Researcher: Let's set out the two chains. The target is 30S ribosomal protein S7 from an archaeon of the TACK group, possibly just one domain of it.
Target sequence: MVRAVEYSAPNEDTTRIVYGGTVYHVSVDVSPLRRVDLALRFIADGVKEATFSNPKAIEEYLAEHLIMAADNNPNAPSVKKKNELERIAQASR
The binder is a 67-residue minibinder.
Starting design: SYEEALEIVKDVLIAALKEMKKIRKIVNDAHGGKPSDETKIKTNRINFGILLDYLADARRRARVVLQ

The two are predicted to dock like this:
């Protein structure tokens, strides 16, 4: 369970800054509180999307998702999103 | 510490799962163990609201230990 949250939390992200009227995307380290916030958001978003019009019990989906995320499984939506953000941040260095 | 924050989140997620399962059982029992798909989806919406409440609590508690 603890690993599920850890693997869903990116260590780096991008932020949008405006300089001279131009928007730039720059890499930043993610604070511990921000990591927790993002991990929870990714988990909630994945659960919401999967159960939008699906009769499968949301609590069953959540438990399955957390098991996958604890294994750092890229099929877990939260891990997939974390990996995407870290890849983009790494490329923006 | 960050480790304390992760334990808080873990405990809150476990509690949320327990509460959502309890709600599911109540609804299932009220429908003779055979709720319609529409009822299952409505229950999912209720349980998603419960999940959001638990996650908000986890974030608040994690903030305290991370300052």
């Amino acid at each position: 369970m603890v690993r599920a949250v850890e693997y869903s939390a990116p260590n780096e992200d991008t932020t949008r800054i405006v300089y001279g009227g131009t928007v730039y995307h720059v890499s930043v380290d993610v604070s511990p509180l921000r990591r927790v916030d993002l991990a929870l958001r990714f988990i909630a978003d994945g659960v919401k999307e999967a159960t939008f019009s699906n009769p499968k019990a949301i609590e069953e989906y959540l438990a399955e998702h957390l098991i996958m995320a604890a294994d750092n499984n890229p099929n877990a939506p939260s891990v997939k999103k974390k990996n995407e953000l870290e890849r983009i941040a790494q490329a923006s260095r | 510490s960050y480790e304390e924050a992760l334990e808080i989140v873990k405990d809150v997620l476990i509690a949320a799962l327990k509460e959502m399962k309890k709600i599911r059982k109540i609804v299932n029992d009220a429908h003779g163990g055979k709720p319609s798909d529409e009822t299952k989806i409505k229950t999912n919406r209720i349980n998603f609201g419960i999940l959001l409440d638990y996650l908000a609590d986890a974030r608040r508690r994690a903030r305290v230990v991370l300052q």
Where does the binder sit?

Modeller: Two binder helices lie across a largely helical face of the target. Helix 1 of the binder runs past the target's Met1, Val2 and Val5, then along Leu62 and Leu66 to Glu59. Its Tyr2 lies near the target's Pro32 and Arg35, and its Arg24 forms a salt bridge with the target's Glu59. Helix 2 covers the target loop from Phe52 to Ala57, where the side chain of binder Asn44 hydrogen-bonds to the backbone of Asn54, Lys56 and Ile58. Further along, binder Arg59 pairs with the target's Asp37, and Leu66 reaches Pro32 and Leu33. The site is therefore mostly greasy, with charged residues around it.

Researcher: How far can I trust what you say about structures and outcomes?

Modeller: Both are computed: a structure prediction model supplies the poses, and its interface score, not a laboratory assay, decides whether a variant counts as better, worse or equivalent.

Researcher: Start with helix 2. Is binding better after placing phenylalanine in place of Lys40, or not?

Modeller: Not better; predicted binding is unchanged, so the working design stays. Lys40 rests against the target's Pro55, and Phe40 extends that contact to Lys56 and Ala57. Meanwhile, binder Asp37 loses Pro55, and Ile41 loses Ser53 and Pro55. The likely reason is an even trade: the larger aromatic ring gains loop contacts while its neighbours give some up.

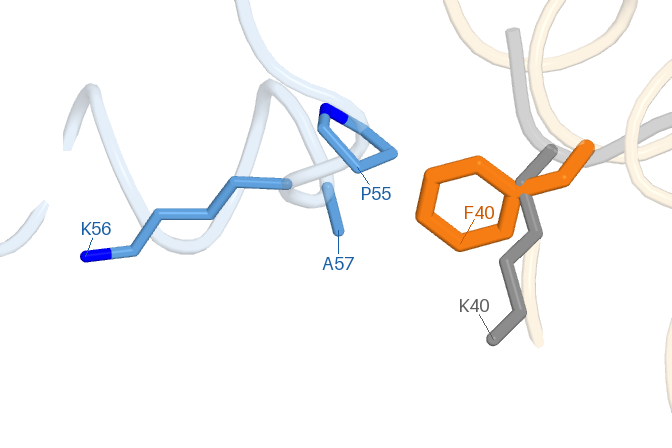
Phenylalanine in place of Lys40, with the old side chain in gray, the new one in orange and the target's Pro55, Lys56 and Ala57 in blue. Dashes in these pictures mark polar contacts in a single prediction; only those that persist from model to model count as bonds in the text.

Researcher: Evaluate methionine in place of Phe48, also on helix 2: better binder, worse binder, or equivalent?

Modeller: Equivalent, by prediction, and the working design is kept. Phe48 lies against the target's Lys48 and Ile58. Met48 holds both and adds Ala44. Methionine is also large and apolar, which probably explains why it can stand in for the ring here.

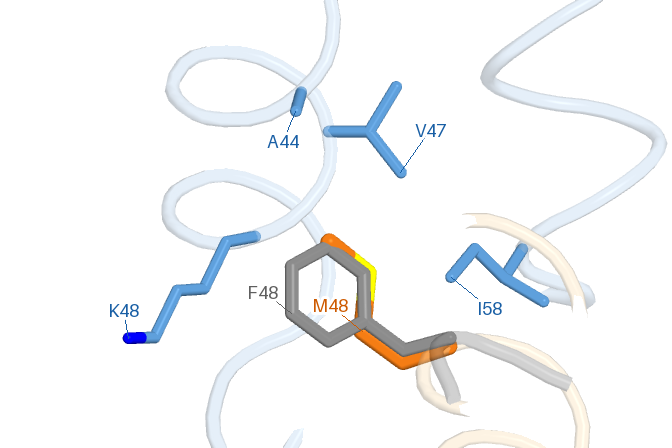
Methionine in place of Phe48, shown with the target's Ala44, Val47, Lys48 and Ile58.

Researcher: Identify the impact of threonine in place of Leu52 on the binding strength of this binder.

Modeller: Predicted binding strength is unaffected, and the working design carries on as it was. Leu52, on helix 2, only grazes the target's Ala44, and Thr52 has no lasting contact with the target. With so little contact to lose, a smaller and more polar side chain probably costs little.

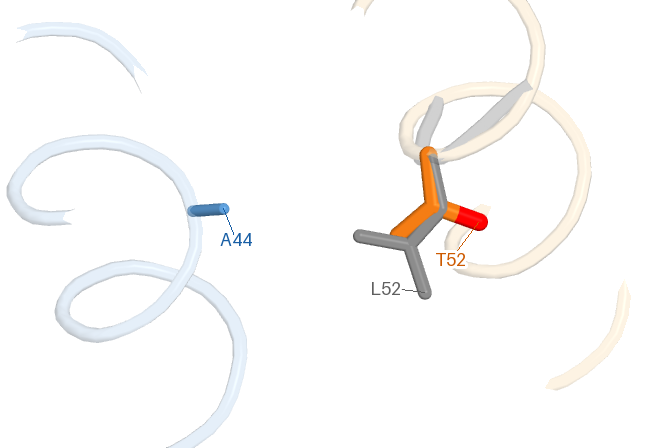
Threonine in place of Leu52, shown with the target's Ala44.

Researcher: Should I expect proline in place of Ala58 to leave binding to the target intact, or change it?

Modeller: Change it, for the worse, according to the prediction; the variant is dropped. Ala58 sits in helix 2 with only a slight contact to the target's Leu40, and Pro58 loses it. Binder Val9 and Leu55 pick up Leu40, but Tyr2 loses Arg35. The contacts alone don't account for the drop. A plausible cause is the helix itself, since proline fits poorly within one.

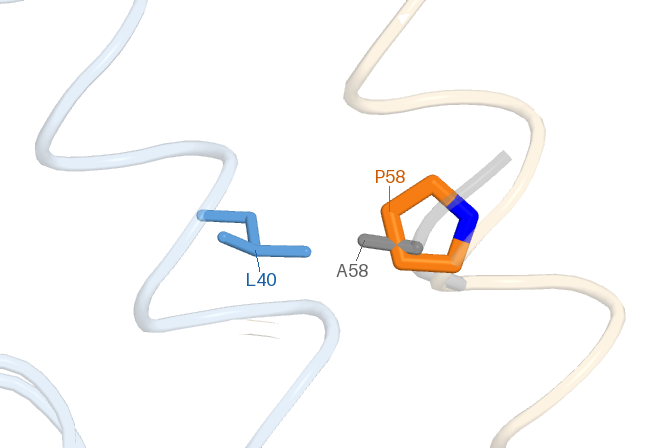
Proline in place of Ala58, shown with the target's Leu40.

Researcher: Is binding better after putting glutamate in place of Arg24 on helix 1, or not?

Modeller: Not better; it is predicted to be unchanged, and the working design stands. That is surprising, because Arg24 touches the target's Ala57 and forms a salt bridge with Glu59, whereas Glu24 puts a second negative charge beside Glu59. Binder Asn47 also loses its hydrogen bond to Glu59. Asn44 gains Thr51 and Leu51 gains Val47, but I can't show that these compensate. The contacts leave this result unexplained.

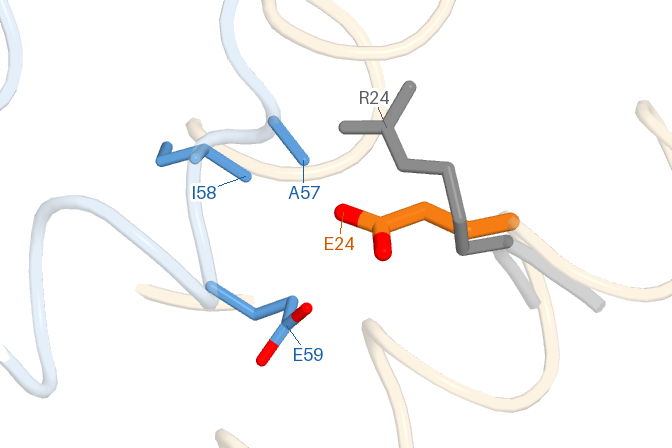
Glutamate in place of Arg24, shown with the target's Ala57, Ile58 and Glu59.

Researcher: Evaluate phenylalanine in place of Leu13, midway along helix 1: better binder, worse binder, or equivalent?

Modeller: Better binder, by prediction, so this variant becomes the working design. Leu13 touches only Leu66 of the target. Phe13 reaches Met1, Leu40, Ile43, Leu62 and Leu66. Elsewhere, binder Val9 gains Leu40, and the side chain of Arg45 now hydrogen-bonds to the backbone of Phe52, though Tyr2 loses Arg35. The larger apolar ring probably helps by covering more of this greasy patch.

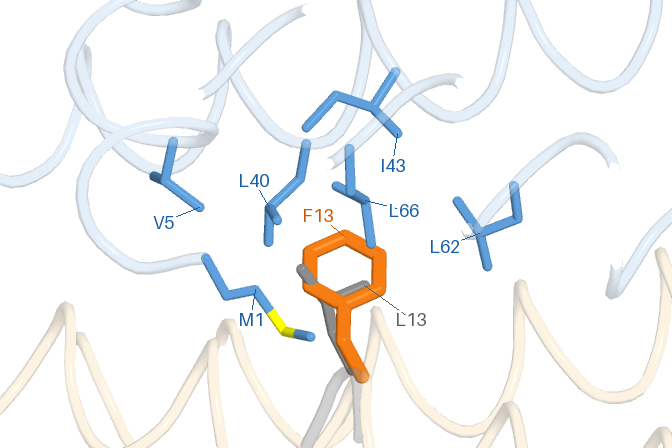
Phenylalanine in place of Leu13, shown with the target's Met1, Val5, Leu40, Ile43, Leu62 and Leu66.

Researcher: Arg45 has just picked up a partner. Identify the impact of asparagine in its place on the binding strength of this binder.

Modeller: Binding strength is predicted to be unaffected, and the working design keeps Arg45. That side chain, on helix 2, contacts the target's Phe52 and hydrogen-bonds to its backbone. Asn45 does neither with any consistency, and binder Phe48 loses Ala44. The shorter side chain probably falls short of the loop, and the interface seems able to do without that contact.

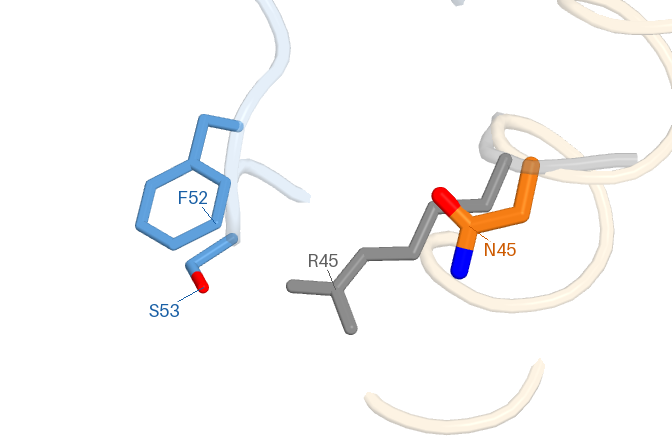
Asparagine in place of Arg45, shown with the target's Phe52 and Ser53.

Researcher: Now two substitutions together: alanine in place of Lys10 on helix 1, and glutamine in place of Leu52 on helix 2. Should I expect them to leave binding to the target intact, or change it?

Modeller: Change it, for the better, in the prediction; the pair is carried forward. Ala10 still touches the target's Met1 and Val2, as Lys10 did. Gln52 loses the slight contact that Leu52 had with Ala44. Around them, binder Phe13 gains Val5, Leu17 gains Ala63 and Leu55 gains Leu40. Alanine may simply remove a charge from an apolar spot, but the two changes arrive together, so neither can be credited.

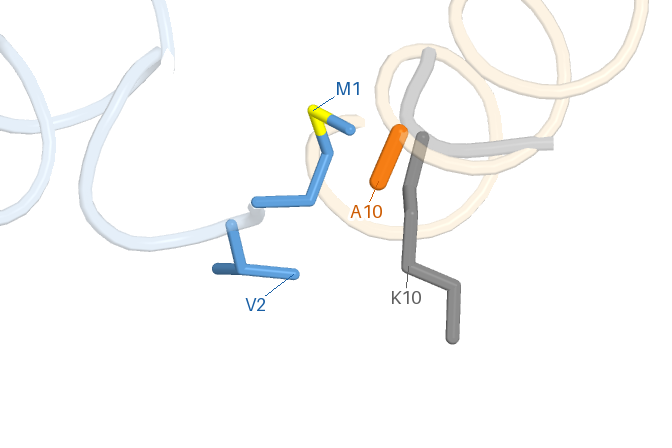
Alanine in place of Lys10, shown with the target's Met1 and Val2.

Researcher: Another pair on helix 2: is binding better after glutamate in place of Ile41 and valine in place of Phe48, or not?

Modeller: Not. It's predicted to be worse, and the working design is unchanged. Ile41 touches the target's Ser53, Asn54 and Pro55; Glu41 holds none of them. Phe48 covers Ala44, Val47, Lys48 and Ile58, while Val48 keeps only Ile58. Binder Asp37 and Lys40 also lose Pro55, and Asn44 loses its hydrogen bond to the backbone of Asn54. The likely cause is lost apolar cover, though the pair can't say which position matters more.

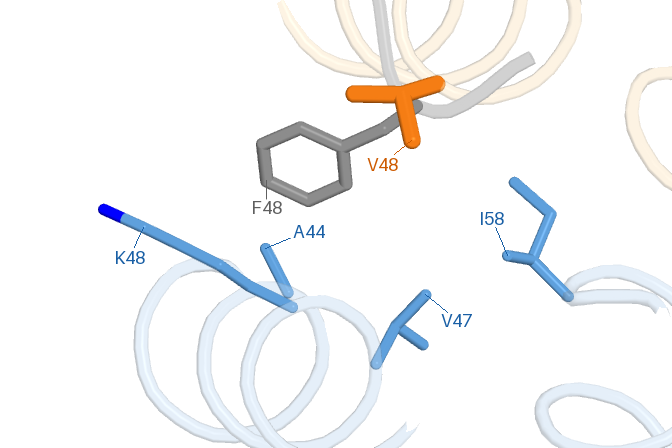
Valine in place of Phe48, shown with the target's Ala44, Val47, Lys48 and Ile58.

Researcher: Evaluate aspartate in place of Tyr2, near the start of helix 1, with phenylalanine in place of Arg63 on helix 2: better binder, worse binder, or equivalent?

Modeller: Equivalent, as predicted, and neither substitution is adopted. Tyr2 lies against the target's Pro32, Arg35 and Val36, but Asp2 keeps only Pro32. At position 63, arginine and phenylalanine both touch Leu33. The smaller side chain plainly covers less at position 2. Whether Phe63 makes up for that can't be read from a joint change.

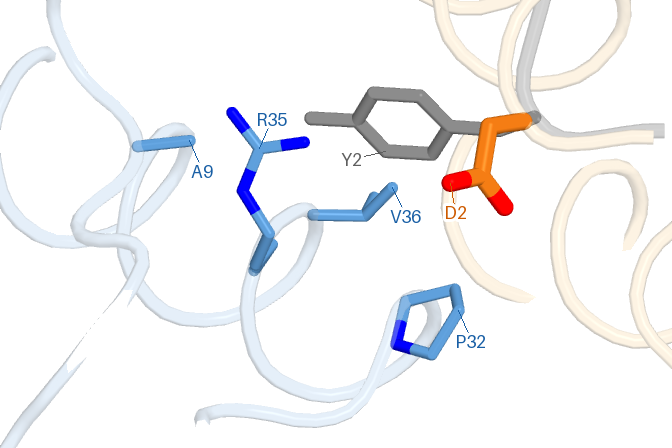
Aspartate in place of Tyr2, shown with the target's Ala9, Pro32, Arg35 and Val36.

Researcher: Go back to helix 1. Identify the impact of leucine in place of Phe13 on the binding strength of this binder.

Modeller: Predicted binding strength is unaffected, and the working design retains Phe13. The ring spans Val5, Leu40, Ile43, Leu62 and Leu66 of the target, while Leu13 touches just Met1 and Leu66. In the earlier background, going from leucine to phenylalanine helped; here the reverse costs nothing visible. The value of the ring therefore seems to depend on the residues around it, and the contacts don't show why.

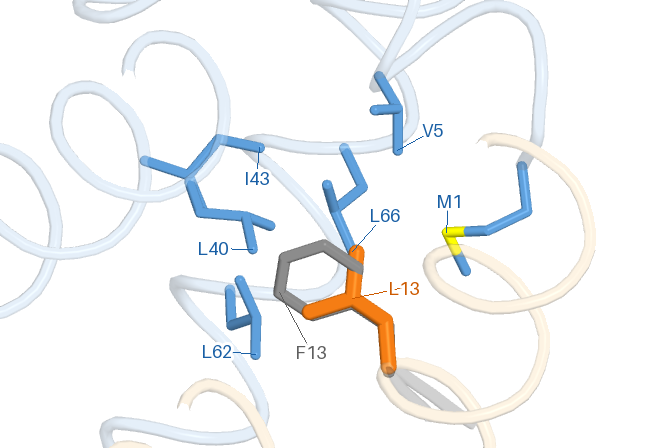
Leucine in place of Phe13, shown with the target's Met1, Val5, Leu40, Ile43, Leu62 and Leu66.

Researcher: Should I expect phenylalanine in place of Tyr2 to leave binding to the target intact, or change it?

Modeller: Change it, for the better, the prediction says, and this becomes the working design. Both rings touch the target's Pro32, Arg35 and Val36, so the direct contacts are the same. Binder Leu6 gains Glu6, while Leu55 loses Leu40. The only chemical difference is the tyrosine's hydroxyl, which has no hydrogen bond to the target in this working design. Removing a polar group that lacks a partner there probably helps.

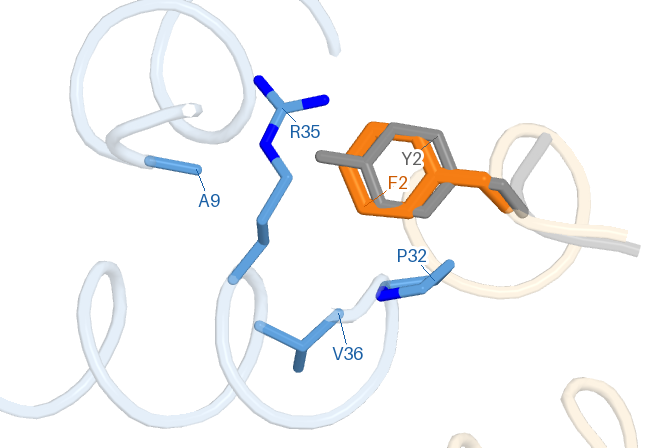
Phenylalanine in place of Tyr2, shown with the target's Ala9, Pro32, Arg35 and Val36.

Researcher: Is binding better after restoring tyrosine in place of Phe2 and adding glutamate in place of Arg45, or not?

Modeller: Not. It's worse, by prediction, and the working design stays put. Tyr2 keeps Pro32 and Arg35 and even gains a hydrogen bond to Arg35, but loses Val36. Glu45 gives up the hydrogen bond that Arg45 made to the backbone of the target's Phe52. Binder Leu6 also loses Glu6. The return to tyrosine probably contributes, since the opposite change helped by itself, but the share due to Glu45 is unknown.

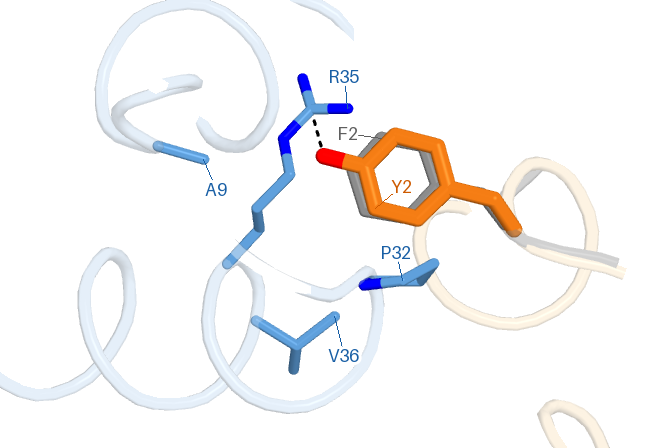
Tyrosine in place of Phe2, shown with the target's Ala9, Pro32, Arg35 and Val36.

Researcher: Evaluate methionine in place of Leu55 on helix 2: better binder, worse binder, or equivalent?

Modeller: Equivalent, on the prediction, so the working design is kept. Leu55 only brushes the target's Leu40 and Ala44. Met55 settles more firmly against both, but binder Val9 loses Leu40. One apolar contact seems to replace another, which would fit the lack of change.

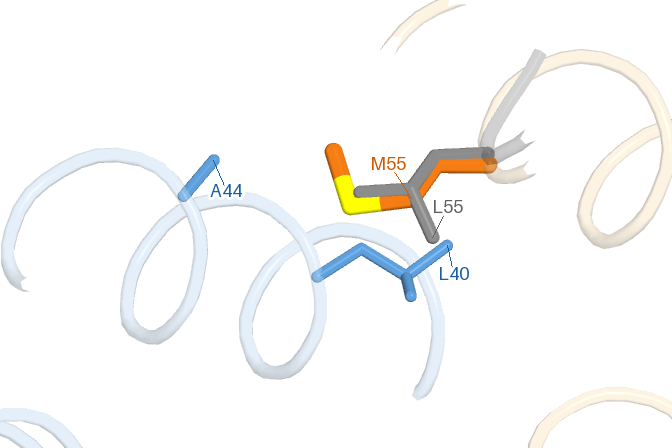
Methionine in place of Leu55, shown with the target's Leu40 and Ala44.

Researcher: Identify the impact of lysine in place of Ala10, combined with serine in place of Asp37, on the binding strength of this binder.

Modeller: Binding strength is predicted to be unaffected, and the working design remains. Lys10 touches the target's Met1 and Val2 just as Ala10 does. On helix 2, Ser37 has only a faint contact with Pro55, which Asp37 held more fully. Neither position looks demanding here, although a joint change could hide two small opposing effects.

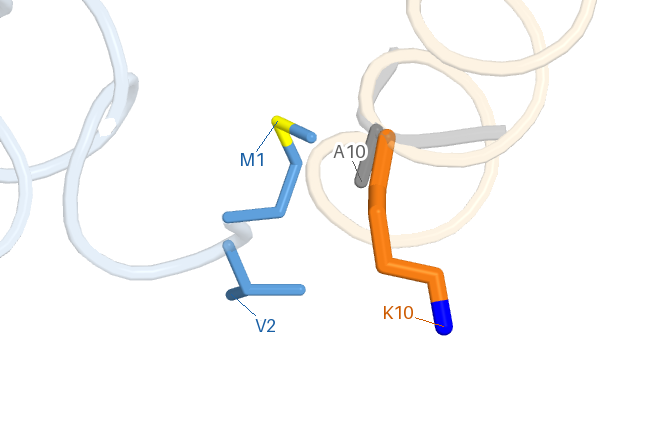
Lysine in place of Ala10, shown with the target's Met1 and Val2.

Researcher: Should I expect valine in place of Leu17 on helix 1 to leave binding to the target intact, or change it?

Modeller: Leave it intact, as far as the prediction goes; the working design keeps Leu17. Leucine touches the target's Glu59, Leu62 and Ala63, and Val17 retains only Leu62. Valine is smaller but still apolar, so keeping that greasy contact may be enough.

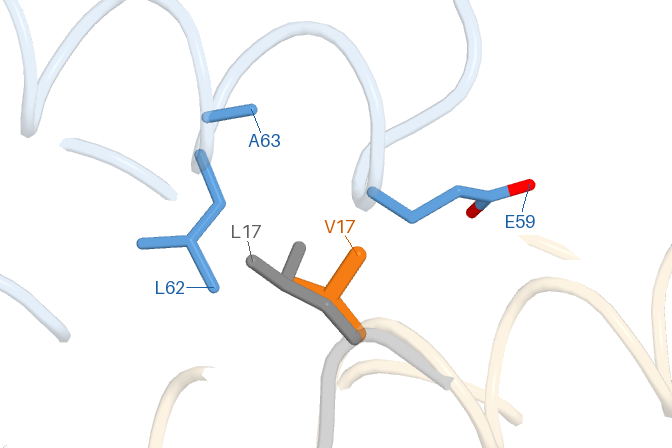
Valine in place of Leu17, shown with the target's Glu59, Leu62 and Ala63.

Researcher: With Phe2 now in place, is binding better after leucine in place of Phe13, or not?

Modeller: Not better; unchanged in the prediction, and Phe13 stays in the working design. Phe13 reaches Met1, Val5, Leu40, Ile43, Leu62 and Leu66 of the target, whereas Leu13 holds Met1 and Leu66. Binder Lys21 gains Glu59 and Leu55 gains Leu40. Those new contacts may offset the smaller side chain's losses.

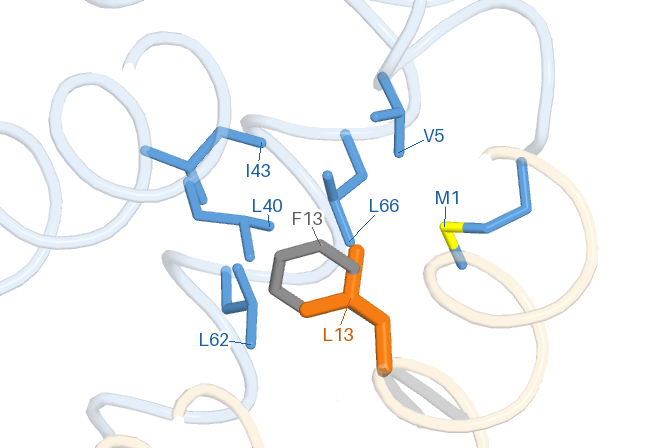
Leucine in place of Phe13 in the design carrying Phe2, shown with the target's Met1, Val5, Leu40, Ile43, Leu62 and Leu66.

Researcher: Evaluate tyrosine in place of Phe2 together with isoleucine in place of Phe13: better binder, worse binder, or equivalent?

Modeller: Worse binder, by prediction, and the working design is retained. Tyr2 keeps Pro32 and Arg35 but loses Val36. Ile13 keeps only Met1 out of the six target residues that Phe13 touches; binder Ile14 gains Met1 in turn. Lost apolar contact is the likely reason, but the two substitutions can't be separated.

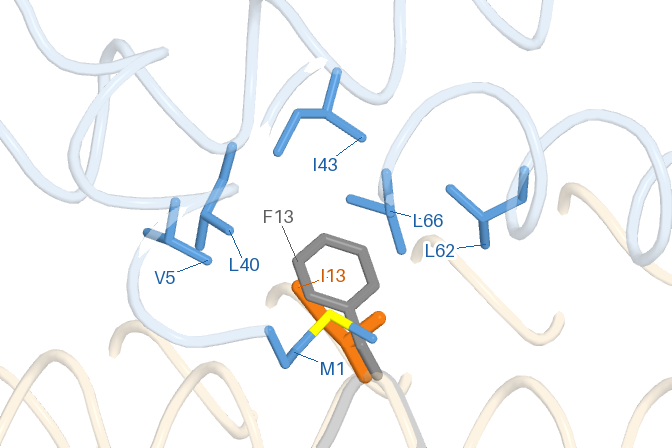
Isoleucine in place of Phe13, shown with the target's Met1, Val5, Leu40, Ile43, Leu62 and Leu66.

Researcher: Which design ends up best overall?

Modeller: The one that took phenylalanine in place of Tyr2. It differs from the start by Phe2, Ala10, Phe13 and Gln52, and its predicted binding is far better than the starting design's, with a confidently modelled interface.
Final design: SFEEALEIVADVFIAALKEMKKIRKIVNDAHGGKPSDETKIKTNRINFGILQDYLADARRRARVVLQ

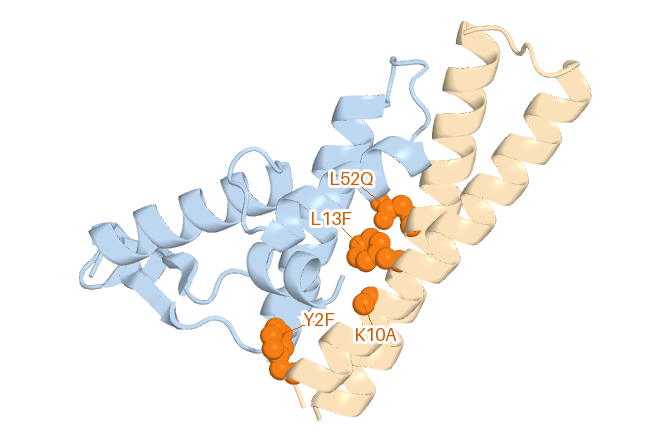
The whole final complex, with the target in pale blue, the binder in pale orange and the side chains that differ from the start as orange spheres.

Researcher: So what does this target want from a binder?

Modeller: The predictions favor an apolar helix 1. Position 2 suits phenylalanine against Pro32, Arg35 and Val36; tyrosine looks weaker, and aspartate gave no gain when tested alongside another change. Position 13 wants a sizeable apolar side chain facing Leu62 and Leu66. Phenylalanine covers most, but leucine matches it in the later backgrounds, and isoleucine is doubtful because it was tried only with Tyr2. Position 17 accepts leucine or valine against Leu62. Position 10 takes alanine or lysine, with no clear winner.

On helix 2, keep apolar residues at 41, facing the loop around Pro55, and at 48, near Ile58. Phenylalanine and methionine both serve at 48, while glutamate at 41 with valine at 48 is a pair to avoid. Asn44 links to the loop's backbone and was never varied, so keeping it is a precaution, not a tested rule. Positions 40, 52 and 55 look tolerant of the changes tried.

Charge gives a less tidy lesson. Arg24 pairs with Glu59, yet glutamate there is predicted to do no harm. Arg45 can become asparagine without loss, while glutamate remains suspect because it came with Tyr2. The clearest warning concerns shape: avoid proline at position 58, inside helix 2.